# Mutating an antibody Fv against a Steroidobacteraceae ACT domain-containing protein

The target, an ACT domain-containing protein from Steroidobacteraceae: MQVGNAAALRLKAVVEADPGALVRVLQFFQARNLIPRSVASERLGDEYLQIQIELDPTELADDGFRIVVSKINELPIVLAAVACD

The starting Fv, with heavy chain (HC) and light chain (LC) each numbered sequentially: VH: EVQLQESGPSLVKPSQTLSLTCSVTGDSIKKNVWSWIRKFPGNKLEYMGYIGSEIFKQYHPSLKSRISITRDTSKNQYYLQLNSVTTEDTATYYCARSRLSYWGQGTSVTVSS VL: DIVLTQSPATLSVTPGDSVSLSCRASQSVENYLHWYQQKSHESPRLLIKYVSTLHSGIPSRFSGSGSGTDFTLSINSVETEDFGMYFCQQDYSKVITFGGGTKLEIK

Co-folded model of the target and the binder:
């Protein structure tokens, strides 16, 4: 039985391919004094970036992560942001 | 050159499911975000939703209970299903890439008995 | 939903006239406002993105301006191929919306 799943808290986002886009997404972690386990970004065609961020589950309560994902999703440059397995 | 082409029935009966296909050439559907838009009689445009992957899909809130957008990357196609149609769903349906920079030619769909 | 109101609904002009089409948003969309043209029997095409950036292949007689809630599409010296419908669109919110359109027609 996998209780609490030892896997990192993982967020994926699709954002505009803009020079400041990654920085704006990461600002929410900076504001919460969080250091991601990993950050990956790659082009999704010519107009978007796909970004994946993994966080240590011990650094946020469940509600804290959901709030960060929701706030990232509200940014106009963000097409979508979702929590992932 | 990127090209999108809609296909499907031009007439659908009320309460049935409208199913449309967008065939894409000149680009891989894995690499972009793909949308459906419709234009009602009277020139009102409605953004219906998009698919970027299985986890990146979103629908207009008014359609969320009856719309599904899916894709088949092996065929380089993506699809619209709209359930329980009424005469108010009569429109020209367009597929489009990304930030609506490429559009298909549109397909006219009439919902009538 | 963010409502985009376009005015006038119809604009009748002679080729060579310069025109301005208005789009007003019900709340600020910052610069996330785009313009499309749709000629008779054609699909829409993107003219201008982010208020003022001309899309590739669009003639320089088209320009856009504005910010926040009030936006303008300008056509300097209308040509016969410019007649048709013009729509604004916002993607500031997750619910993408279009304006009701302005018909540009020959006087």
């Amino acid at each position: 039985m996998q209780v609490g799943n030892a896997a990192a808290l993982r967020l994926k986002a699709v954002v505009e391919a803009d020079p400041g886009a990654l920085v704006r997404v990461l600002q929410f972690f900076q504001a919460r004094n969080l250091i991601p386990r990993s950050v990956a970004s790659e082009r999704l065609g010519d107009e978007y970036l796909q970004i994946q961020i993994e966080l240590d589950p011990t650094e946020l309560a469940d509600d804290g992560f959901r709030i960060v994902v929701s706030k990232i999703n509200e940014l106009p440059i963000v097409l979508a942001a979702v929590a992932c397995d | 050159e990127v090209q999108l082409q809609e296909s499907g029935p031009s007439l659908v009966k009320p309460s049935q499911t409208l199913s449309l296909t967008c065939s894409v050439t000149g680009d891989s559907i894995k690499k972009n975000v793909w949308s459906w838009i419709r234009k009602f009689p009277g020139n009102k445009l409605e953004y219906m939703g998009y698919i970027g992957s299985e986890i990146f899909k979103q629908y207009h809130p008014s359609l969320k209970s009856r719309i599904s957008i899916t894709r088949d990357t092996s065929k380089n196609q993506y699809y619209l299903q709209l359930n329980s149609v009424t005469t108010e769903d009569t429109a020209t349906y367009y597929c489009a890439r990304s930030r609506l920079s490429y559009w298909g030619q549109g397909t006219s769909v009439t919902v009538s008995s | 939903d963010i409502v985009l109101t376009q005015s006038p609904a119809t604009l009748s002009v002679t080729p060579g006239d310069s025109v301005s089409l208005s789009c007003r948003a019900s709340q600020s969309v910052e610069n996330y406002l785009h313009w499309y043209q749709q000629k008779s029997h054609e699909s829409p095409r993107l003219l201008i993105k982010y208020v003022s950036t001309l899309h590739s292949g669009i003639p320089s007689r088209f320009s856009g301006s504005g910010s926040g809630t009030d936006f303008t599409l300008s056509i300097n010296s209308v040509e016969t191929e410019d007649f048709g419908m013009y729509f604004c669109q916002q993607d500031y919110s997750k619910v993408i919306t279009f304006g009701g359109g302005t018909k540009l027609e020959i006087k």

No experiments stand behind the structures or binding outcomes described here; all are computed predictions.

## LC D91E and Y92P

In CDR-L3, LC D91 grazed target P76 and LC Y92 rested against it. When D91E and Y92P were modeled, the complex was destabilized. The mutant could not be placed reliably on the target. Proline may have distorted the loop, though the longer glutamate could also have contributed.

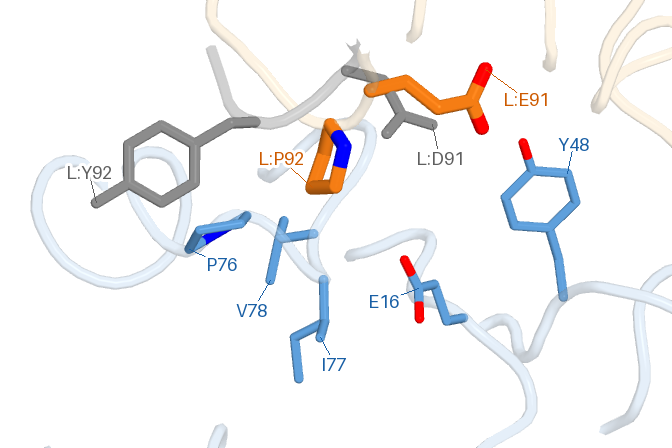
LC Y92P and D91E overlaid on the earlier pose near target E16, Y48, P76, I77 and V78, with old side chains gray, new ones orange and target residues blue. Each close-up shows one of several predicted models, with close polar atoms joined by dashes; some don't hold up in repeat predictions, and the text doesn't count them.

## HC K31N, I55E and R99M with LC Y92V

HC K31 shared a backbone hydrogen bond with target G45, HC I55 brushed K12, V82 and C84, HC R99 formed a salt bridge with E16, and LC Y92 contacted P76. Introducing K31N, I55E, R99M and Y92V gave much looser predicted binding. No dependable pose emerged, so contacts could not show which mutation mattered.

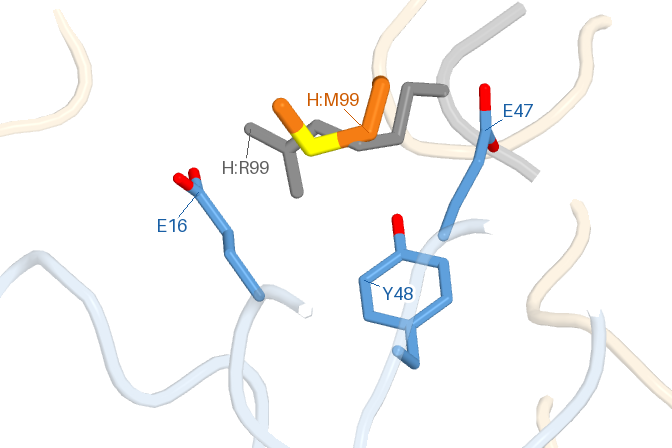
HC R99M beside target E16, E47 and Y48.

## HC K31L with LC Y92L

Leucine replaced both HC K31, the backbone partner of target G45, and LC Y92, which lay on P76. Relative to the starting design, the pair weakened the predicted association. LC L92 still covered P76, but HC L31 lost the hydrogen bond and only skimmed L44 and G45. A small shift in CDR-H1 may have been responsible.

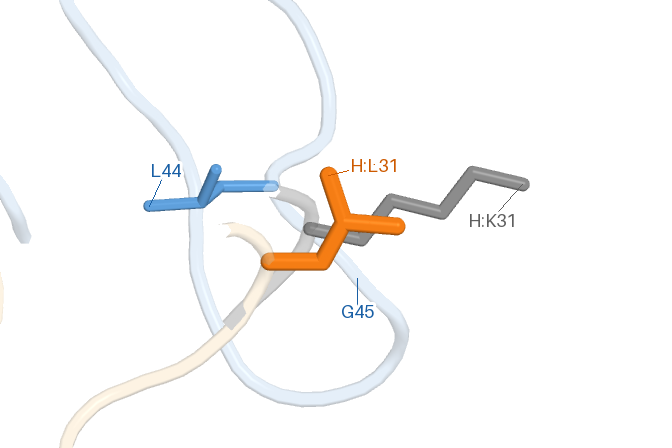
HC K31L near target L44 and G45.

## HC K31R and S101N

K31R revisited the HC residue bonded to target G45, while S101N changed a CDR-H3 serine at the edge of E47. The mutant was predicted to be affinity-neutral. HC R31 kept the backbone bond, which needs no particular side chain. HC N101 added a hydrogen bond to E47, perhaps worth little because water competes for such bonds.

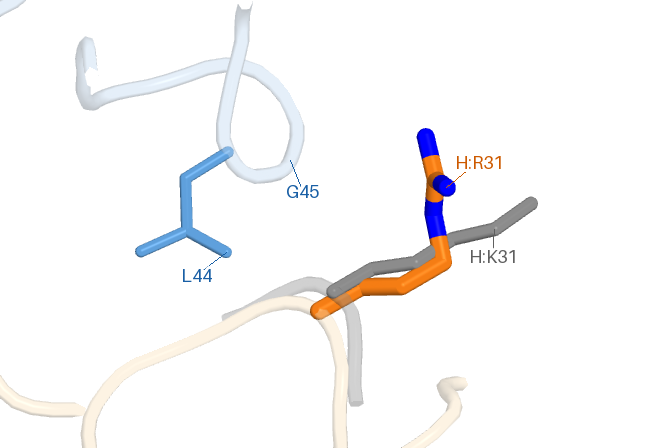
HC K31R near target L44 and G45.

## HC Y50I with LC K94R

HC Y50 leaned on target L79, and LC K94 hydrogen-bonded to the backbone of N73, L75 and V78. With Y50I and K94R, the modeled complex was strongly destabilized, and its pose became uncertain. Lysine's compact ammonium group may fit among backbone carbonyls better than arginine's flat guanidinium, but losing the tyrosine ring was an equally plausible cause.

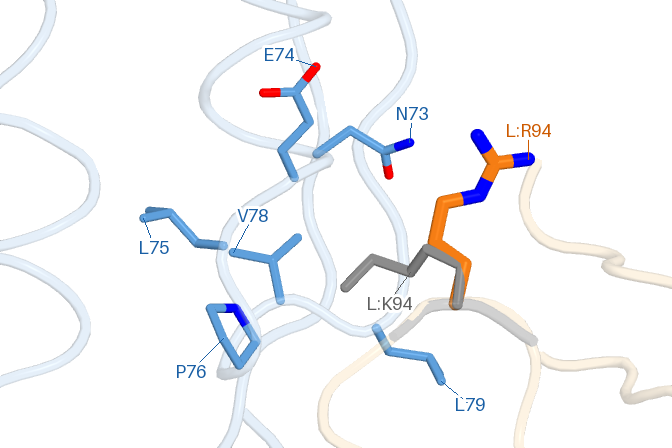
LC K94R overlaid on the earlier pose beside target N73, E74, L75, P76, V78 and L79.

## HC F56I and S98G

HC F56, in CDR-H2, spread across target K12, A13, V14, A80 and V82, while HC S98 lightly met E47 and Y48. Introducing F56I and S98G gave tighter predicted binding, and this became the best design so far.

HC I56 retained K12, V14 and A80, G98 stayed peripheral, and HC R97 lost its salt bridge to target D46. These contacts did not explain the gain. Isoleucine may have suited the strand surface, or glycine may have relaxed CDR-H3.

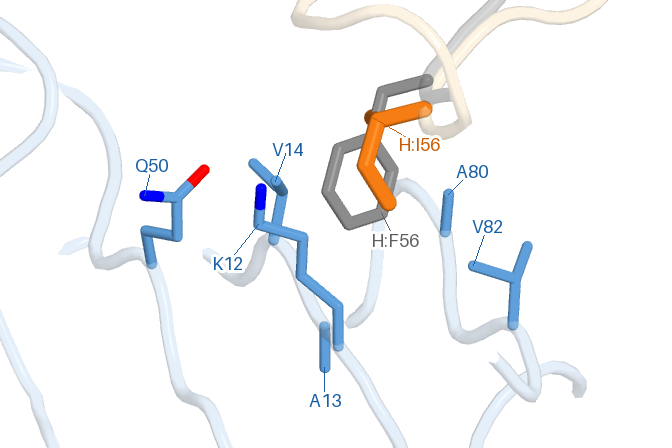
HC F56I among target K12, A13, V14, Q50, A80 and V82.

## HC K31D, G52V, K57L and R99Q

HC K31 bonded to target G45, and HC R99 paired with E16 while bonding to E47 through the backbone. HC G52 and K57 had no lasting target contacts. Relative to the best design so far, K31D, G52V, K57L and R99Q strengthened the predicted association, and all were carried forward.

HC D31 kept its bond, V52 reached toward target V14, L44, Q50 and L79, and L57 stayed clear. HC Q99 gave up the E16 salt bridge but lay against E47 and Y48. LC K49 gained a salt bridge to E47, while LC D91 sat near the like-charged E16. Valine may have filled a mostly hydrophobic gap, though its effect was not isolated.

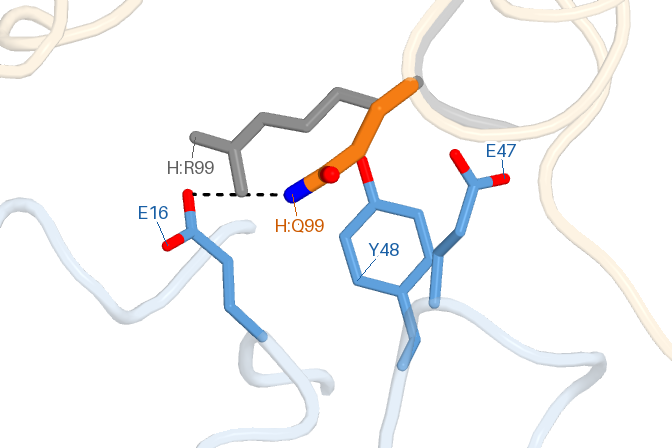
HC R99Q beside target E16, E47 and Y48.

## HC I56V with LC K49N, D91N and Y92I

HC I56 contacted target K12, V14 and V82. On the LC, framework K49 paired with E47, D91 lay near E16 and Y92 covered P76. The mutant combining I56V, K49N, D91N and Y92I was predicted to reduce affinity.

LC N91 hydrogen-bonded to E16 and I92 held P76, but N49 lost E47 and HC V56 only skimmed the strands. Thinner packing and the missing salt bridge probably outweighed the relief of charge repulsion.

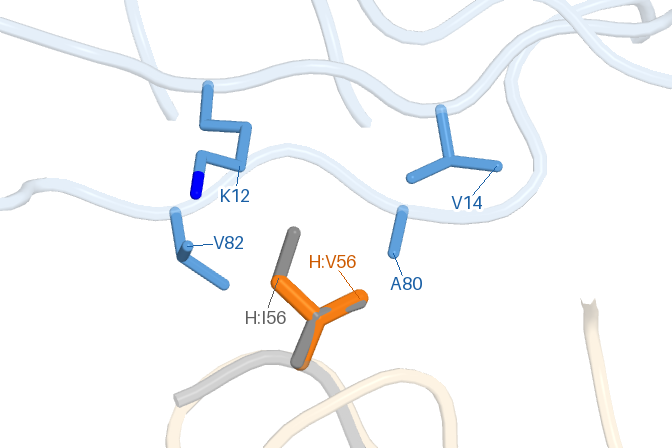
HC I56V near target K12, V14, A80 and V82.

## LC Y50K and Y92M

LC Y50, in CDR-L2, lay against target E16 and hydrogen-bonded to it, while LC Y92 sat on P76. When Y50K and Y92M were modeled, the complex was essentially unaffected, so neither was kept. K50 formed a salt bridge with E16 and M92 maintained the P76 contact, although LC K94 no longer nestled against N73. Both replacements seemed to do their predecessors' jobs.

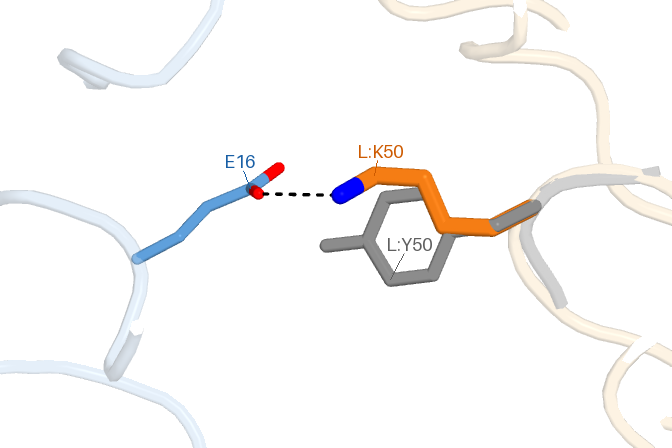
LC Y50K beside target E16.

## HC Q99F with LC K94W

HC Q99 lay along target E47 and Y48, and LC K94 bonded to the backbone of N73, L75 and V78. Introducing Q99F and K94W gave far looser predicted binding.

HC F99 contacted E16 and E47, and HC Y50 and Q58 gained bonds to the target backbone. LC W94, however, moved onto L79 and lost the lysine's hydrogen bonds, while LC Y32 slipped off P76. The bulky rings apparently shifted the interface, and the new contacts did not compensate.

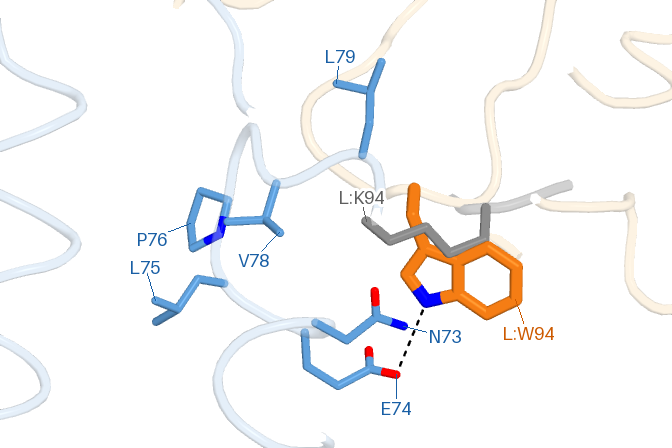
LC K94W near target N73, E74, L75, P76, V78 and L79.

## HC D31E and Q99R

D31E lengthened the HC residue bonded to target G45, and Q99R restored arginine where glutamine had met E47 and Y48. Relative to the best design so far, the predicted association hardly changed, and neither was adopted.

HC E31 kept the backbone bond. HC R99 regained its salt bridge to E16 as LC K49 lost its own to E47, plausibly an even trade. This suggested that R99Q alone had not driven the earlier gain.

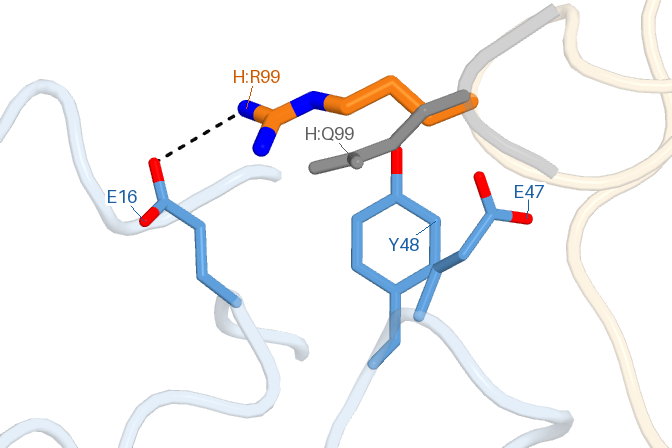
HC Q99R beside target E16, E47 and Y48.

## HC Y50V and I56V with LC Y32N and Y92F

HC Y50 touched target L79 and bonded to its backbone, and HC I56 covered K12, V14 and V82. LC Y32 spanned E16, P76 and I77, with LC Y92 also on P76. Together, Y50V, I56V, Y32N and Y92F were predicted to reduce affinity sharply.

LC F92 held P76, but HC V50 lost the hydrogen bond, HC V56 kept only K12, and LC N32 merely bonded to E16. LC K94 also lost its bond to L75. Shrinking several side chains probably left hydrophobic surface poorly covered.

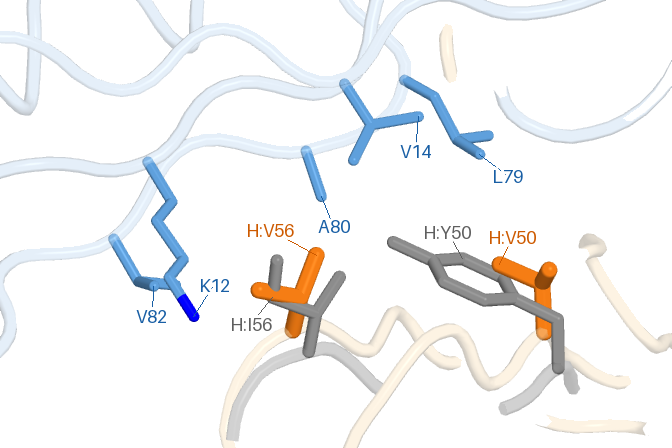
HC I56V and Y50V near target K12, V14, L79, A80 and V82.

## HC N32I and Y50T with LC Y32L and K49H

HC N32 brushed target L44, G45 and Y48, and HC Y50 held L79. LC Y32 lay over E16, P76 and I77, and LC K49 paired with E47. When N32I, Y50T, Y32L and K49H were modeled, the complex was greatly destabilized. No trustworthy pose was available to explain this, though the loss of the same tyrosines as in the previous mutant was suggestive.

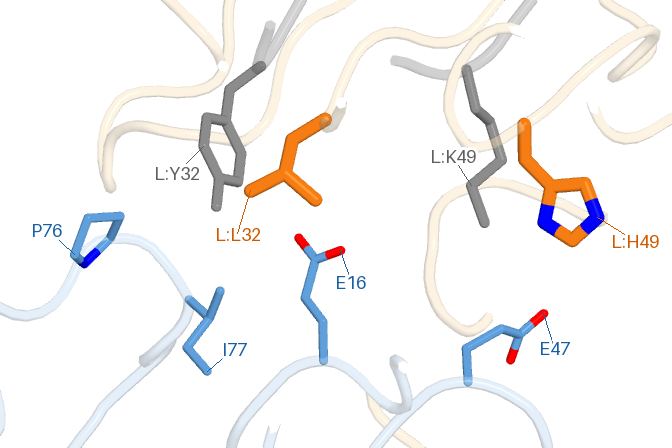
LC Y32L and K49H near target E16, E47, P76 and I77.

## HC S53D and I55E

In CDR-H2, HC S53 had no persistent target contact and HC I55 rested on C84. Introducing S53D and I55E gave tighter predicted binding, making this the best design so far.

HC D53 formed a salt bridge with target K12. HC E55 paired with both R10 and K12 and still touched C84. Complementing this basic patch apparently outweighed repulsion from nearby D85. I55E had also appeared in the second mutant, whose poor showing may therefore have reflected its other mutations or its different background.

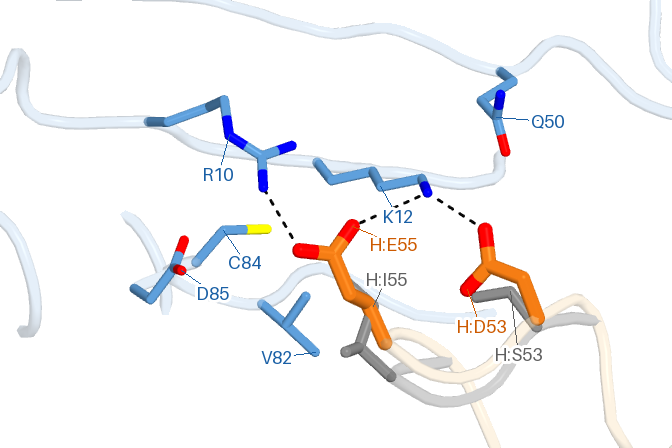
HC I55E and S53D near target R10, K12, Q50, V82, C84 and D85.

## HC D53T, E55N, I56L and S101N

HC D53 and E55 engaged the target's R10 and K12 patch, HC I56 covered K12, A13 and V14, and HC S101 hydrogen-bonded to E47. Relative to the best design so far, D53T, E55N, I56L and S101N greatly weakened the predicted association.

T53 and N55 lost the salt bridges, and L56 slid toward A80 and V82. N101 kept its bond, but HC V52 left V14 and LC K49 left E47. Removing the acids was the likeliest cause, with altered packing possibly adding to it.

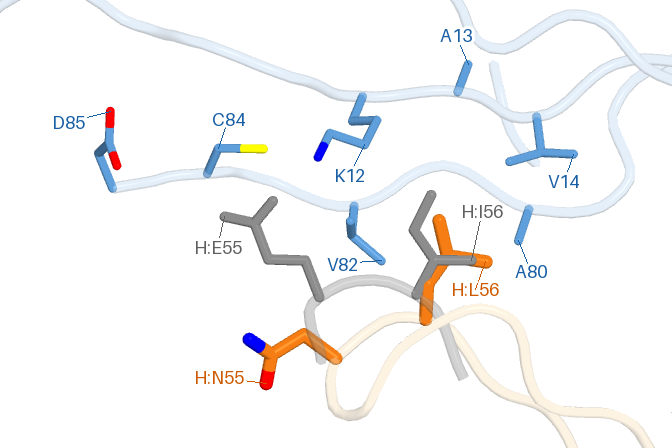
HC I56L and E55N near target K12, A13, V14, A80, V82, C84 and D85.

## HC S101T with LC D91S

HC S101 hydrogen-bonded to target E47, and LC D91 sat close to E16. The mutant carrying S101T and D91S was predicted to be affinity-neutral and was not kept. HC T101 preserved the bond and added some packing, while LC S91 removed the charge repulsion. That repulsion was perhaps only a minor cost.

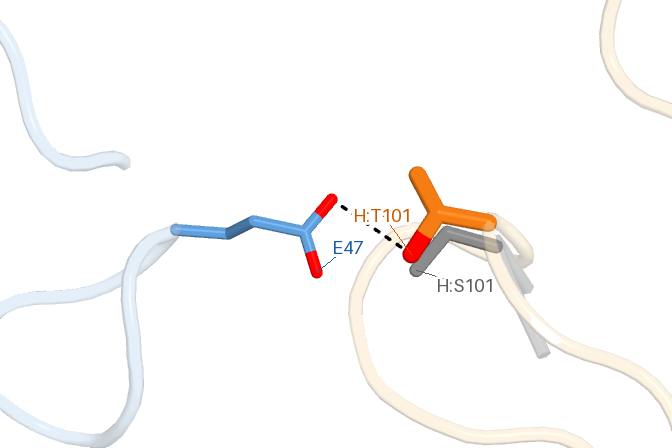
HC S101T beside target E47.

## The final design

The best design overall carried HC K31D, G52V, S53D, I55E, F56I, K57L, S98G and R99Q, with the LC unchanged. It was predicted to bind far better than the starting Fv, with a confidently modeled interface.

Its sequence: VH: EVQLQESGPSLVKPSQTLSLTCSVTGDSIKDNVWSWIRKFPGNKLEYMGYIVDEEILQYHPSLKSRISITRDTSKNQYYLQLNSVTTEDTATYYCARGQLSYWGQGTSVTVSS VL: DIVLTQSPATLSVTPGDSVSLSCRASQSVENYLHWYQQKSHESPRLLIKYVSTLHSGIPSRFSGSGSGTDFTLSINSVETEDFGMYFCQQDYSKVITFGGGTKLEIK

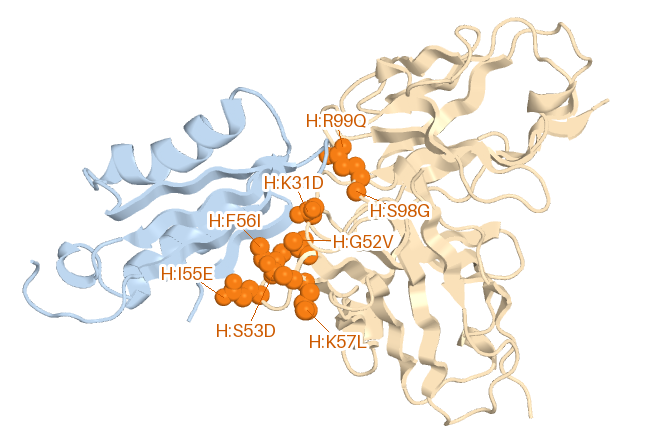
The final complex, with the target pale blue, the binder pale orange and side chains that differ from the start shown as orange spheres.

## What this target wants from a binder

The predictions favored acids at HC 53 and 55, facing target R10 and K12, beside hydrophobic side chains at HC 52 and 56 covering V14 and its neighbors. The best design had valine at 52 and isoleucine at 56, and mutants with valine or leucine at 56 fared worse.

They also favored keeping HC Y50 on target L79, LC Y32 over P76 and I77, and LC K94 against the backbone of N73, L75 and V78. Every mutant replacing any of these fared far worse, though always alongside other mutations. HC V33, never varied, covered Y48 and L79.

Target E16 and E47 accepted several polar or basic partners: glutamine or arginine at HC 99, tyrosine or lysine at LC 50, and small polar residues at HC 101, with LC K49 supplying a salt bridge. HC 31 tolerated either charge while its backbone bond to G45 survived. LC 92 appeared best served by tyrosine or methionine on P76.

The predictions argued against neutralizing the CDR-H2 acids, shrinking the side chains over the target's hydrophobic surfaces, or crowding bulky rings into HC 99 and LC 94 together.